The target was the DUF2321 domain-containing protein from Stella humosa.

Target sequence: MGAYCTAQVCLNGHCIASMAEDSPGLLSKYCGQCGAATILKCPSCQAGIRGYFYVPGVISISEYHPPSFCFSCGSAFPWTASRLRAAEDLVDEMDELSDDEKRTLKQSVAEMTRDTSATELASVRYKKLLGKAGKGIGTALNSVTVSVITEAAKRLLL

Starting binder sequence: SQMELFRRARSVYSQMKKLGFPDSNIKNAKEVTYFFYKKNGGKLTEKFADQLEGEFEEELANQ

Co-folded model of the target and the binder:
């Protein structure tokens, strides 16, 4: 029977430890990579951040990726929320787009952060509206978007 | 021996570093080793070393 360990992750989404309760010597208050504070629990509901999934007799050394959303309450983790806000700010700078187009583009980015029935349409709308933006801002938006969306959504953008 | 089993684990970490694996990958491999060691009464086993080496080979094939 498998169980999730608790992870410690910095506010920018860098994993400090994927098995925090079993690795107290690896924990730190601040991230050595970016200096941001670290957390062990969802700020909204205090559930532990899901870490390494342990199954007795089975090991994996695949890279741990912090989750984008809390399993217990569904809230976006701080690193997810920050990346979405950065994308929205970039969209607001796109003078080529109408207010309605900006709204649709922001919604498309948000919809691509979840793997749902709406994700494919969101990817189509995203590509269409991104094509209207200036190259510099469009490249910046795409970079932020890729950092926050699902792997399934990334494949749809190729 | 325990000394040899630890040497086998360290060889995996060293090879991962030489081959340019992300630091987070190498860190996770070390965390898994320490976790097993603690849960197994302060000992590594041949089976664990085999599994760790096998996981490394699988990760390398997926690069």
């Amino acid at each position: 029977m498998g169980a999730y360990c608790t992870a410690q992750v910095c506010l920018n989404g860098h994993c400090i430890a994927s098995m925090a309760e079993d690795s107290p010597g690896l924990l730190s208050k601040y991230c050595g990579q970016c200096g941001a504070a670290t957390i062990l629990k969802c700020p909204s509901c205090q559930a532990g951040i899901r870490g390494y999934f342990y199954v007795p007799g089975v090991i994996s050394i695949s890279e741990y990726h912090p989750p984008s959303f809390c399993f217990s309450c569904g809230s976006a983790f701080p690193w997810t929320a920050s990346r979405l806000r950065a994308a929205e700010d970039l969209v607001d700078e796109m003078d080529e787009l109408s207010d309605d187009e900006k709204r649709t583009l922001k919604q498309s980015v948000a919809e691509m952060t979840r793997d749902t029935s709406a994700t494919e349409l969101a990817s189509v709308r995203y590509k269409k509206l991104l094509g209207k933006a200036g190259k510099g801002i469009g490249t910046a938006l795409n970079s932020v978007t890729v950092s926050v969306i699902t792997e399934a959504a990334k494949r749809l953008l190729l | 021996s325990q000394m040899e089993l630890f040497r086998r684990a360290r060889s995996v970490y060293s090879q991962m570093k030489k081959l340019g694996f992300p630091d987070s990958n190498i860190k996770n491999a070390k965390e898994v080793t320490y976790f097993f060691y603690k849960k197994n009464g302060g000992k590594l086993t041949e089976k664990f070393a085999d599994q760790l080496e096998g996981e490394f080979e699988e990760e390398l094939a997926n690069q």

All structures and binding effects described here were computed rather than measured, and they may be mistaken.

The first mutant of the binder was Glu31Asp+Gln51Ala. Glu31, in helix 2, had rested against the target's Ala17, Met19 and Leu26 and hydrogen-bonded to the backbone of Ser18 and Met19. Gln51, in helix 3, had touched the target's Ile59 and bonded to the backbone of Gly57. The pair was predicted to be highly unfavorable for binding and was discarded. No reliable binding pose emerged. Shortening both side chains may have removed backbone anchors on two helices at once, but their effects could not be separated.

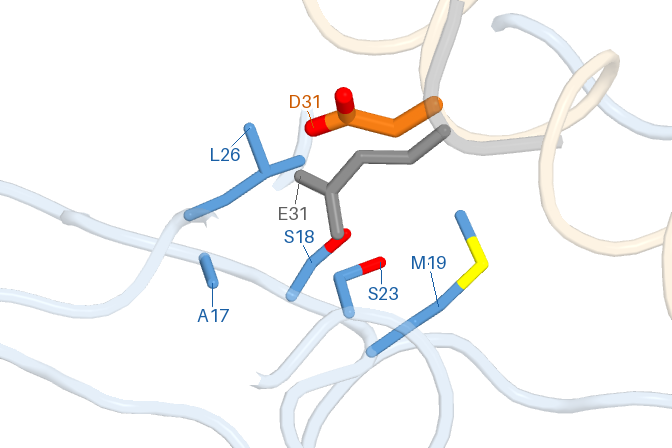
Glu31Asp near the target's Ser18, Met19 and Leu26, with the old side chain gray, the new one orange and target residues blue. These views use one predicted model apiece and draw its polar contacts as dashes; the text counts only contacts that most of the models share.

Phe36Met+Phe48Tyr changed a helix 2 residue with no stable target contact and a helix 3 residue lying against the target's Ile59. Binding was expected to be stronger than that of the starting binder, and this mutant became the best design so far. Both Met36 and Tyr48 packed against Ile59, so the flexible methionine may have helped enclose this hydrophobic side chain. Elsewhere, the binder's Glu31 gained contacts with the target's Ser18, its Leu52 moved from Ile59 to Ile61, and its Lys39 lost a salt bridge to Asp22.

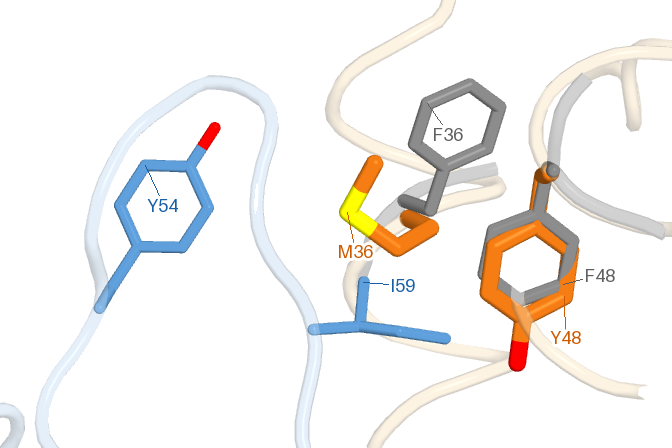
Phe36Met and Phe48Tyr beside the target's Tyr54 and Ile59.

Glu58Ile altered a position in the binder's helix 3 that had no lasting contact with the target. In the model, it appeared to leave the binder better at binding, and it was carried forward. Ile58 made no lasting contact either, so the interface did not explain the gain.

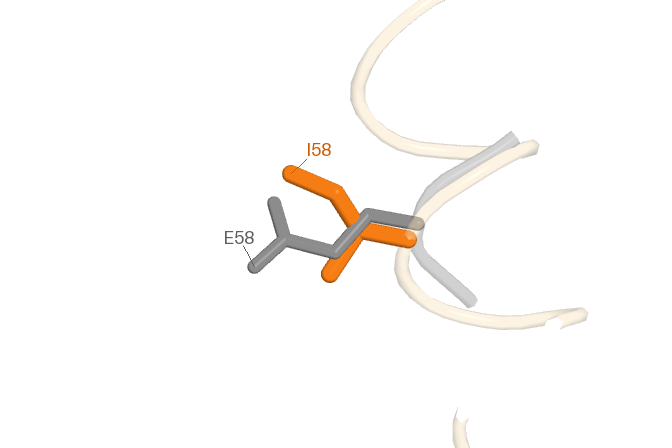
Glu58Ile, with no target residue close enough to be drawn.

Glu59Asp shortened a helix 3 side chain that had touched the target's Ile61 and Ser62 and hydrogen-bonded to the latter. The mutation made predicted binding weaker and was dropped. Asp59 kept the charge but only grazed those residues, presumably for lack of reach, although it was uncertain whether this caused the decline.

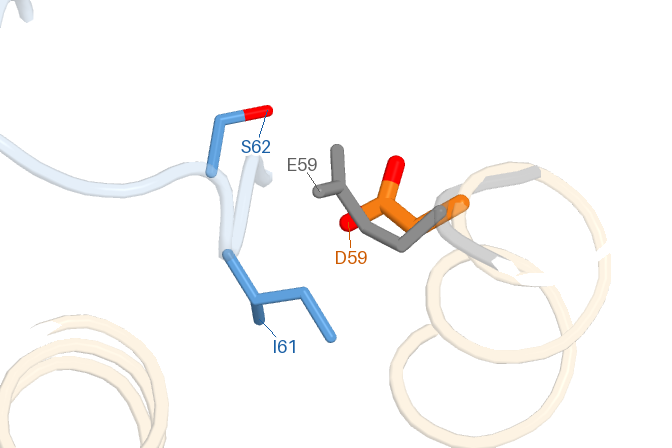
Glu59Asp beside the target's Ile61 and Ser62.

Asn28Gln lengthened a helix 2 amide that had hydrogen-bonded to the target's Ser18 and to the backbone of Ser62. In terms of predicted binding, it was an improvement over the best design so far, which it replaced. Gln28 retained only the bond to Ser18. The longer side chain may have met that serine at a better angle, but the contacts alone did not account for the gain.

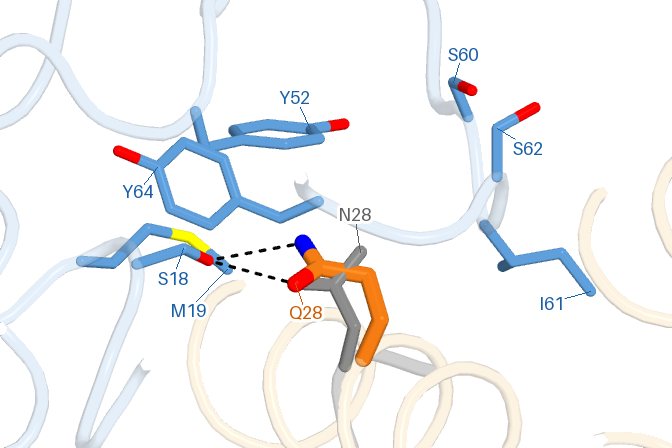
Asn28Gln among the target's Ser18, Met19, Tyr52 and Ser60 to Ser62.

Glu55Ala trimmed a helix 3 residue lying across the target's Ile59, Ser60 and Ile61. It was predicted to be neutral for binding and was not adopted. Ala55 lost Ser60 but still touched both isoleucines, which suggested that nonpolar contact close to the helix sufficed and the carboxylate added little.

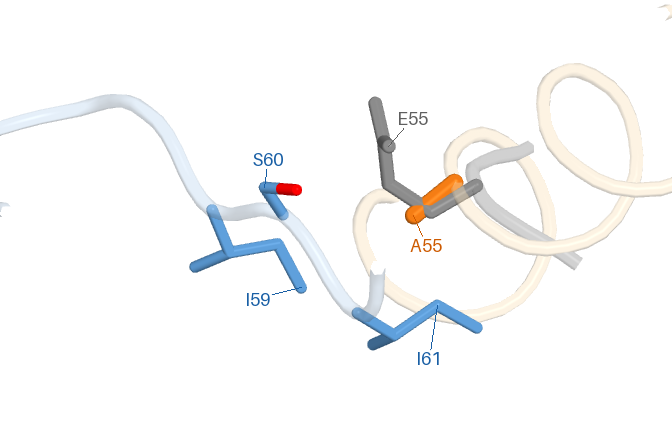
Glu55Ala against the target's Ile59, Ser60 and Ile61.

In Lys39Val+Tyr48Trp, the binder's original lysine had leaned on the target's Tyr54, and its tyrosine on Ile59. This mutant was expected to bind more weakly than the best design so far and was set aside. Val39 had no persistent target contact, while Trp48 still met Ile59. The bulky indole may have fitted poorly, or the β-branched valine may have unsettled helix 2, but neither mutation was tested alone.

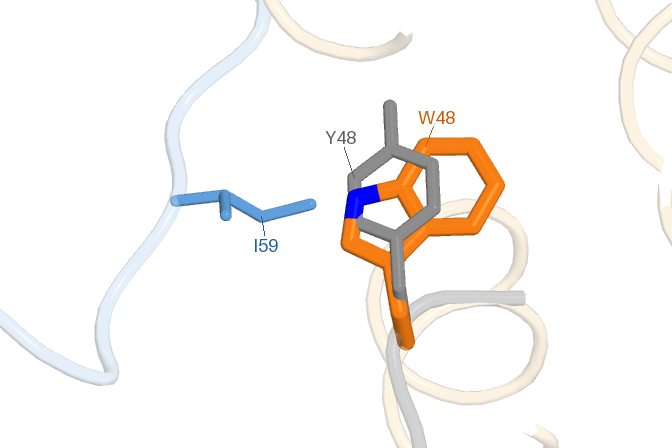
Tyr48Trp beside the target's Ile59.

Glu31Asp was next made by itself, at a binder residue that now touched the target's Ala17, Ser18, Met19 and Leu26 and hydrogen-bonded to Ser18 and Met19. In the model, it left the binder no better or worse at binding, and glutamate was retained. Asp31 touched only Leu26, so those hydrogen bonds seemed dispensable here. The first mutant's large predicted loss might therefore have come from Gln51Ala, from the combination, or from the different surrounding sequence.

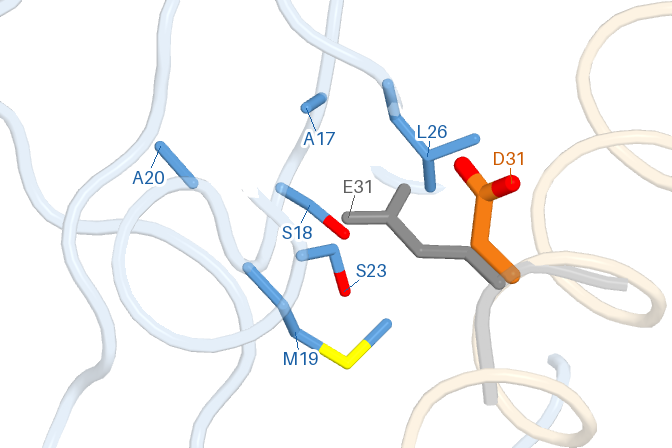
Glu31Asp near the target's Ala17 to Ala20, Ser23 and Leu26.

Leu52Lys replaced a helix 3 leucine that sat against the target's Ile61. It made predicted binding far weaker and was rejected. The mutant could not be placed on the target with confidence. A charged amine was probably costly in this hydrophobic patch, and it may also have disturbed the packing of the binder's own helices.

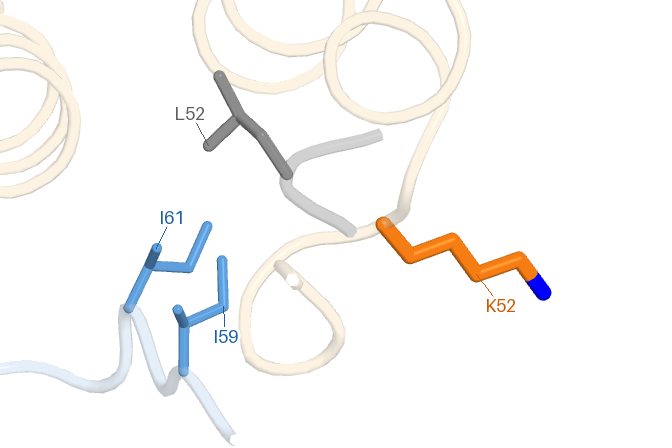
Leu52Lys laid onto the earlier design's pose, near the target's Ile59 and Ile61.

Glu55Ile+Phe56Ala changed neighbors in helix 3, where Glu55 had spanned the target's Ile59 to Ile61 and Phe56 had only brushed Ile61. For predicted binding, this was a large step backward from the best design so far, and it was discarded. Ile55 touched both isoleucines, whereas Ala56 had no stable contact. The binder's Asn25, Glu31 and Leu52 also lost packing against the target's Glu63, Ser18 and Ile61, respectively. Such scattered losses hinted that removing the phenyl ring had loosened the binder's core, though crowding by Ile55 could not be excluded.

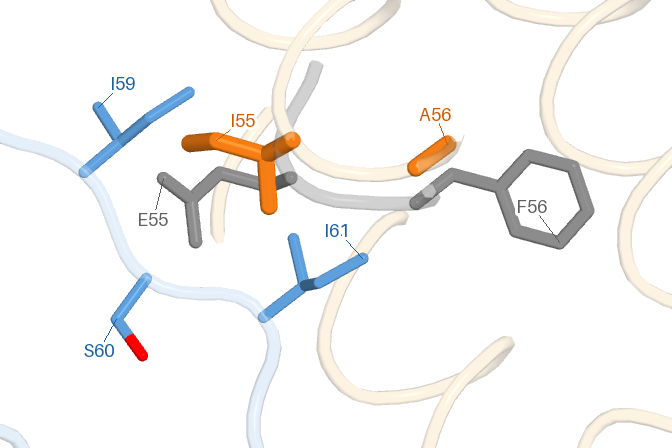
Glu55Ile and Phe56Ala near the target's Ile59, Ser60 and Ile61.

Tyr48Phe restored the binder's original residue at a position facing the target's Ile59. It was computed to be neutral for binding, and tyrosine stayed. Phe48 kept that contact, while the binder's Gln28 picked up the target's Ser62 and its Leu52 lost Ile61. The hydroxyl thus seemed unimportant, pointing to Met36 as the likelier source of the earlier paired gain, although the surrounding sequence had since changed.

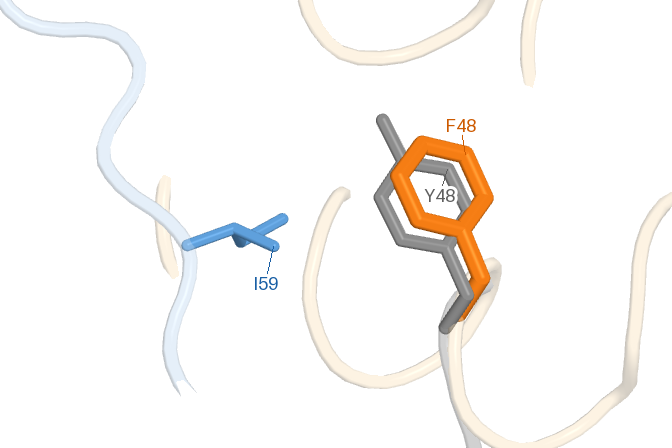
Tyr48Phe beside the target's Ile59.

Pro22Gly+Phe35Leu altered a binder loop residue that had just grazed the target's Glu63 and a helix 2 residue that had lain against Met19, Asp22 and Tyr54. Binding was expected to be on par with the best design so far, and the pair was not kept. Gly22 made no stable contact. Leu35 preserved the ring's contacts and added the target's Tyr52, while the binder's Glu31 stopped packing against Met19. An aliphatic side chain apparently could fill this site too.

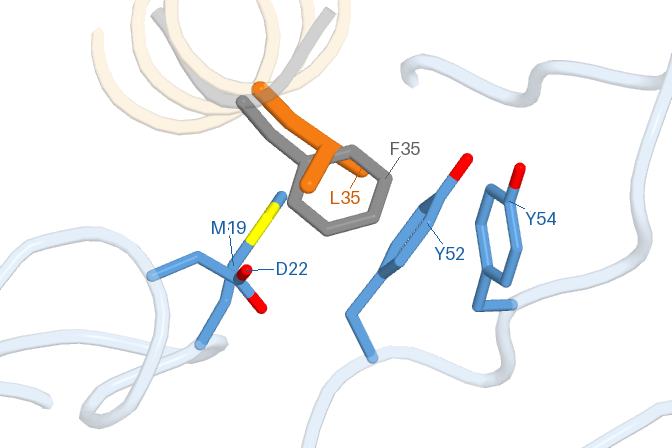
Phe35Leu among the target's Met19, Asp22, Tyr52 and Tyr54.

Lys39Gln removed the charge from the helix 2 residue resting on the target's Tyr54. The modelled binder appeared no better or worse at binding, so lysine remained. Gln39 did not hold the contact, which was therefore probably minor and unlikely by itself to explain the decline with Lys39Val+Tyr48Trp.

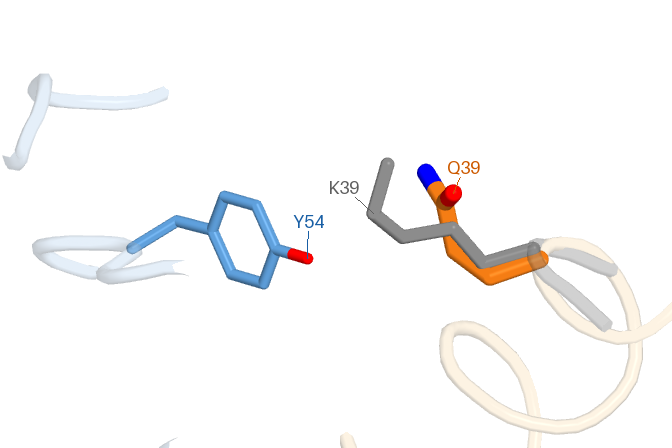
Lys39Gln near the target's Tyr54.

Asn25Gln extended a helix 2 side chain that had touched the target's Glu63. It made no appreciable difference to predicted binding and was not adopted. Gln25 kept that contact and added a hydrogen bond to the backbone of the target's Ile61. The new bond may merely have replaced one with water.

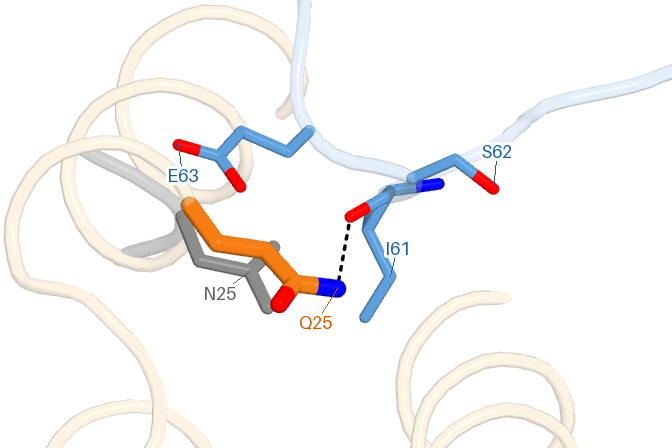
Asn25Gln beside the target's Ile61, Ser62 and Glu63.

Glu59Asp was revisited in the binder that now carried Gln28, where Glu59 still touched the target's Ile61 and hydrogen-bonded to Ser62. In terms of predicted binding, it was neither a gain nor a loss, and glutamate stayed. Asp59 again scarcely reached either residue. Since similar contact changes had given different outcomes, the value of this bond seemed modest or dependent on context.

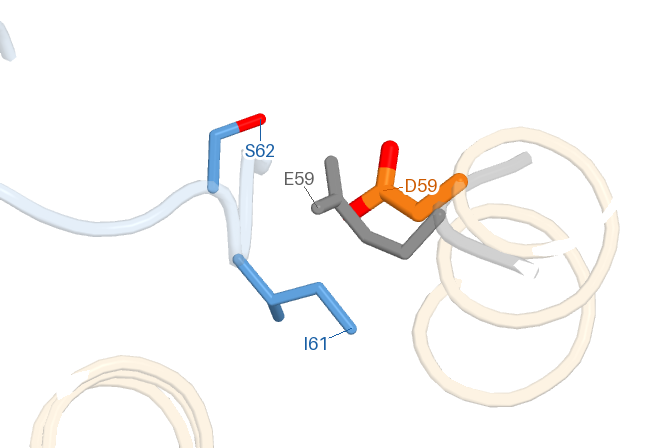
Glu59Asp near the target's Ile61 and Ser62.

Glu31Asp+Glu59Leu replaced the binder glutamates that bonded to the target's Ser18 and Met19 on one side and Ser62 on the other. The pair was predicted to be neutral for binding and was not carried forward. Asp31 touched only the target's Leu26, and Leu59 only Ile61, which also gained the binder's Val32 as a neighbor and lost its Met16. Hydrophobic packing may have been enough to hold the interface without those polar contacts.

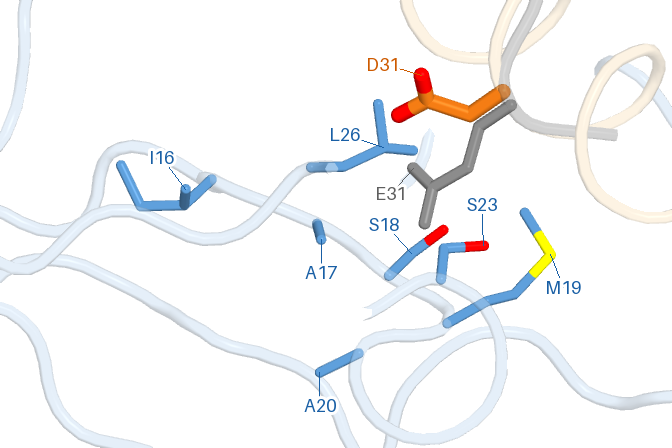
Glu31Asp near the target's Ile16 to Ala20, Ser23 and Leu26.

The best design overall carried Asn28Gln+Phe36Met+Phe48Tyr+Glu58Ile. It had a confidently modelled interface and was predicted to bind far better than the starting binder.

Final binder sequence: SQMELFRRARSVYSQMKKLGFPDSNIKQAKEVTYFMYKKNGGKLTEKYADQLEGEFEIELANQ

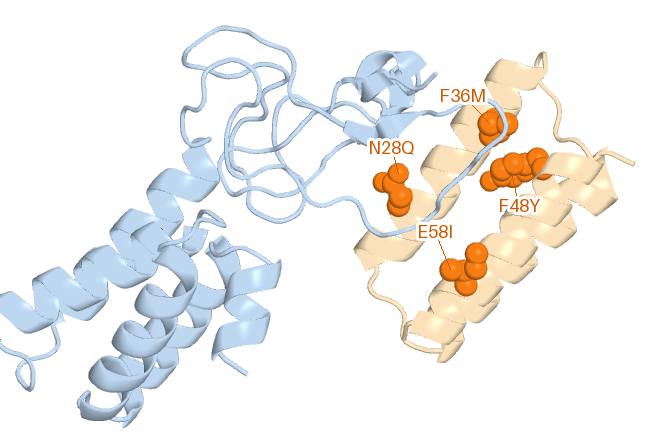
The final complex, with the target pale blue, the binder pale orange and side chains that differ from the start shown as orange spheres.

Taken together, the predictions favored a binder that covered the target's Ile59 and Ile61 with hydrophobic side chains. The binder's Val32, Met36 and Tyr48 surrounded Ile59, and its Met16, Ala29 and Leu52 met Ile61, with leucine strongly preferred to lysine at position 52. Phenylalanine served as well as tyrosine at position 48, and leucine appeared able to replace Phe35 against the target's Met19 and Tyr54. The predictions also favored glutamine at binder position 28, bonded to the target's Ser18, and isoleucine at position 58, for reasons the contacts did not reveal. Binder positions 25, 31, 39, 55 and 59 each tolerated a substitution in the best design, so their polar groups seemed secondary. The changes to avoid were a lysine at position 52 and the pairs Glu31Asp+Gln51Ala, Glu55Ile+Phe56Ala and, less severely, Lys39Val+Tyr48Trp. Although those pairs left the responsible mutations unresolved, the cautious reading was to keep the binder's Gln51 bonded to the target's Gly57 backbone, retain the ring of Phe56, and add no bulk at position 48.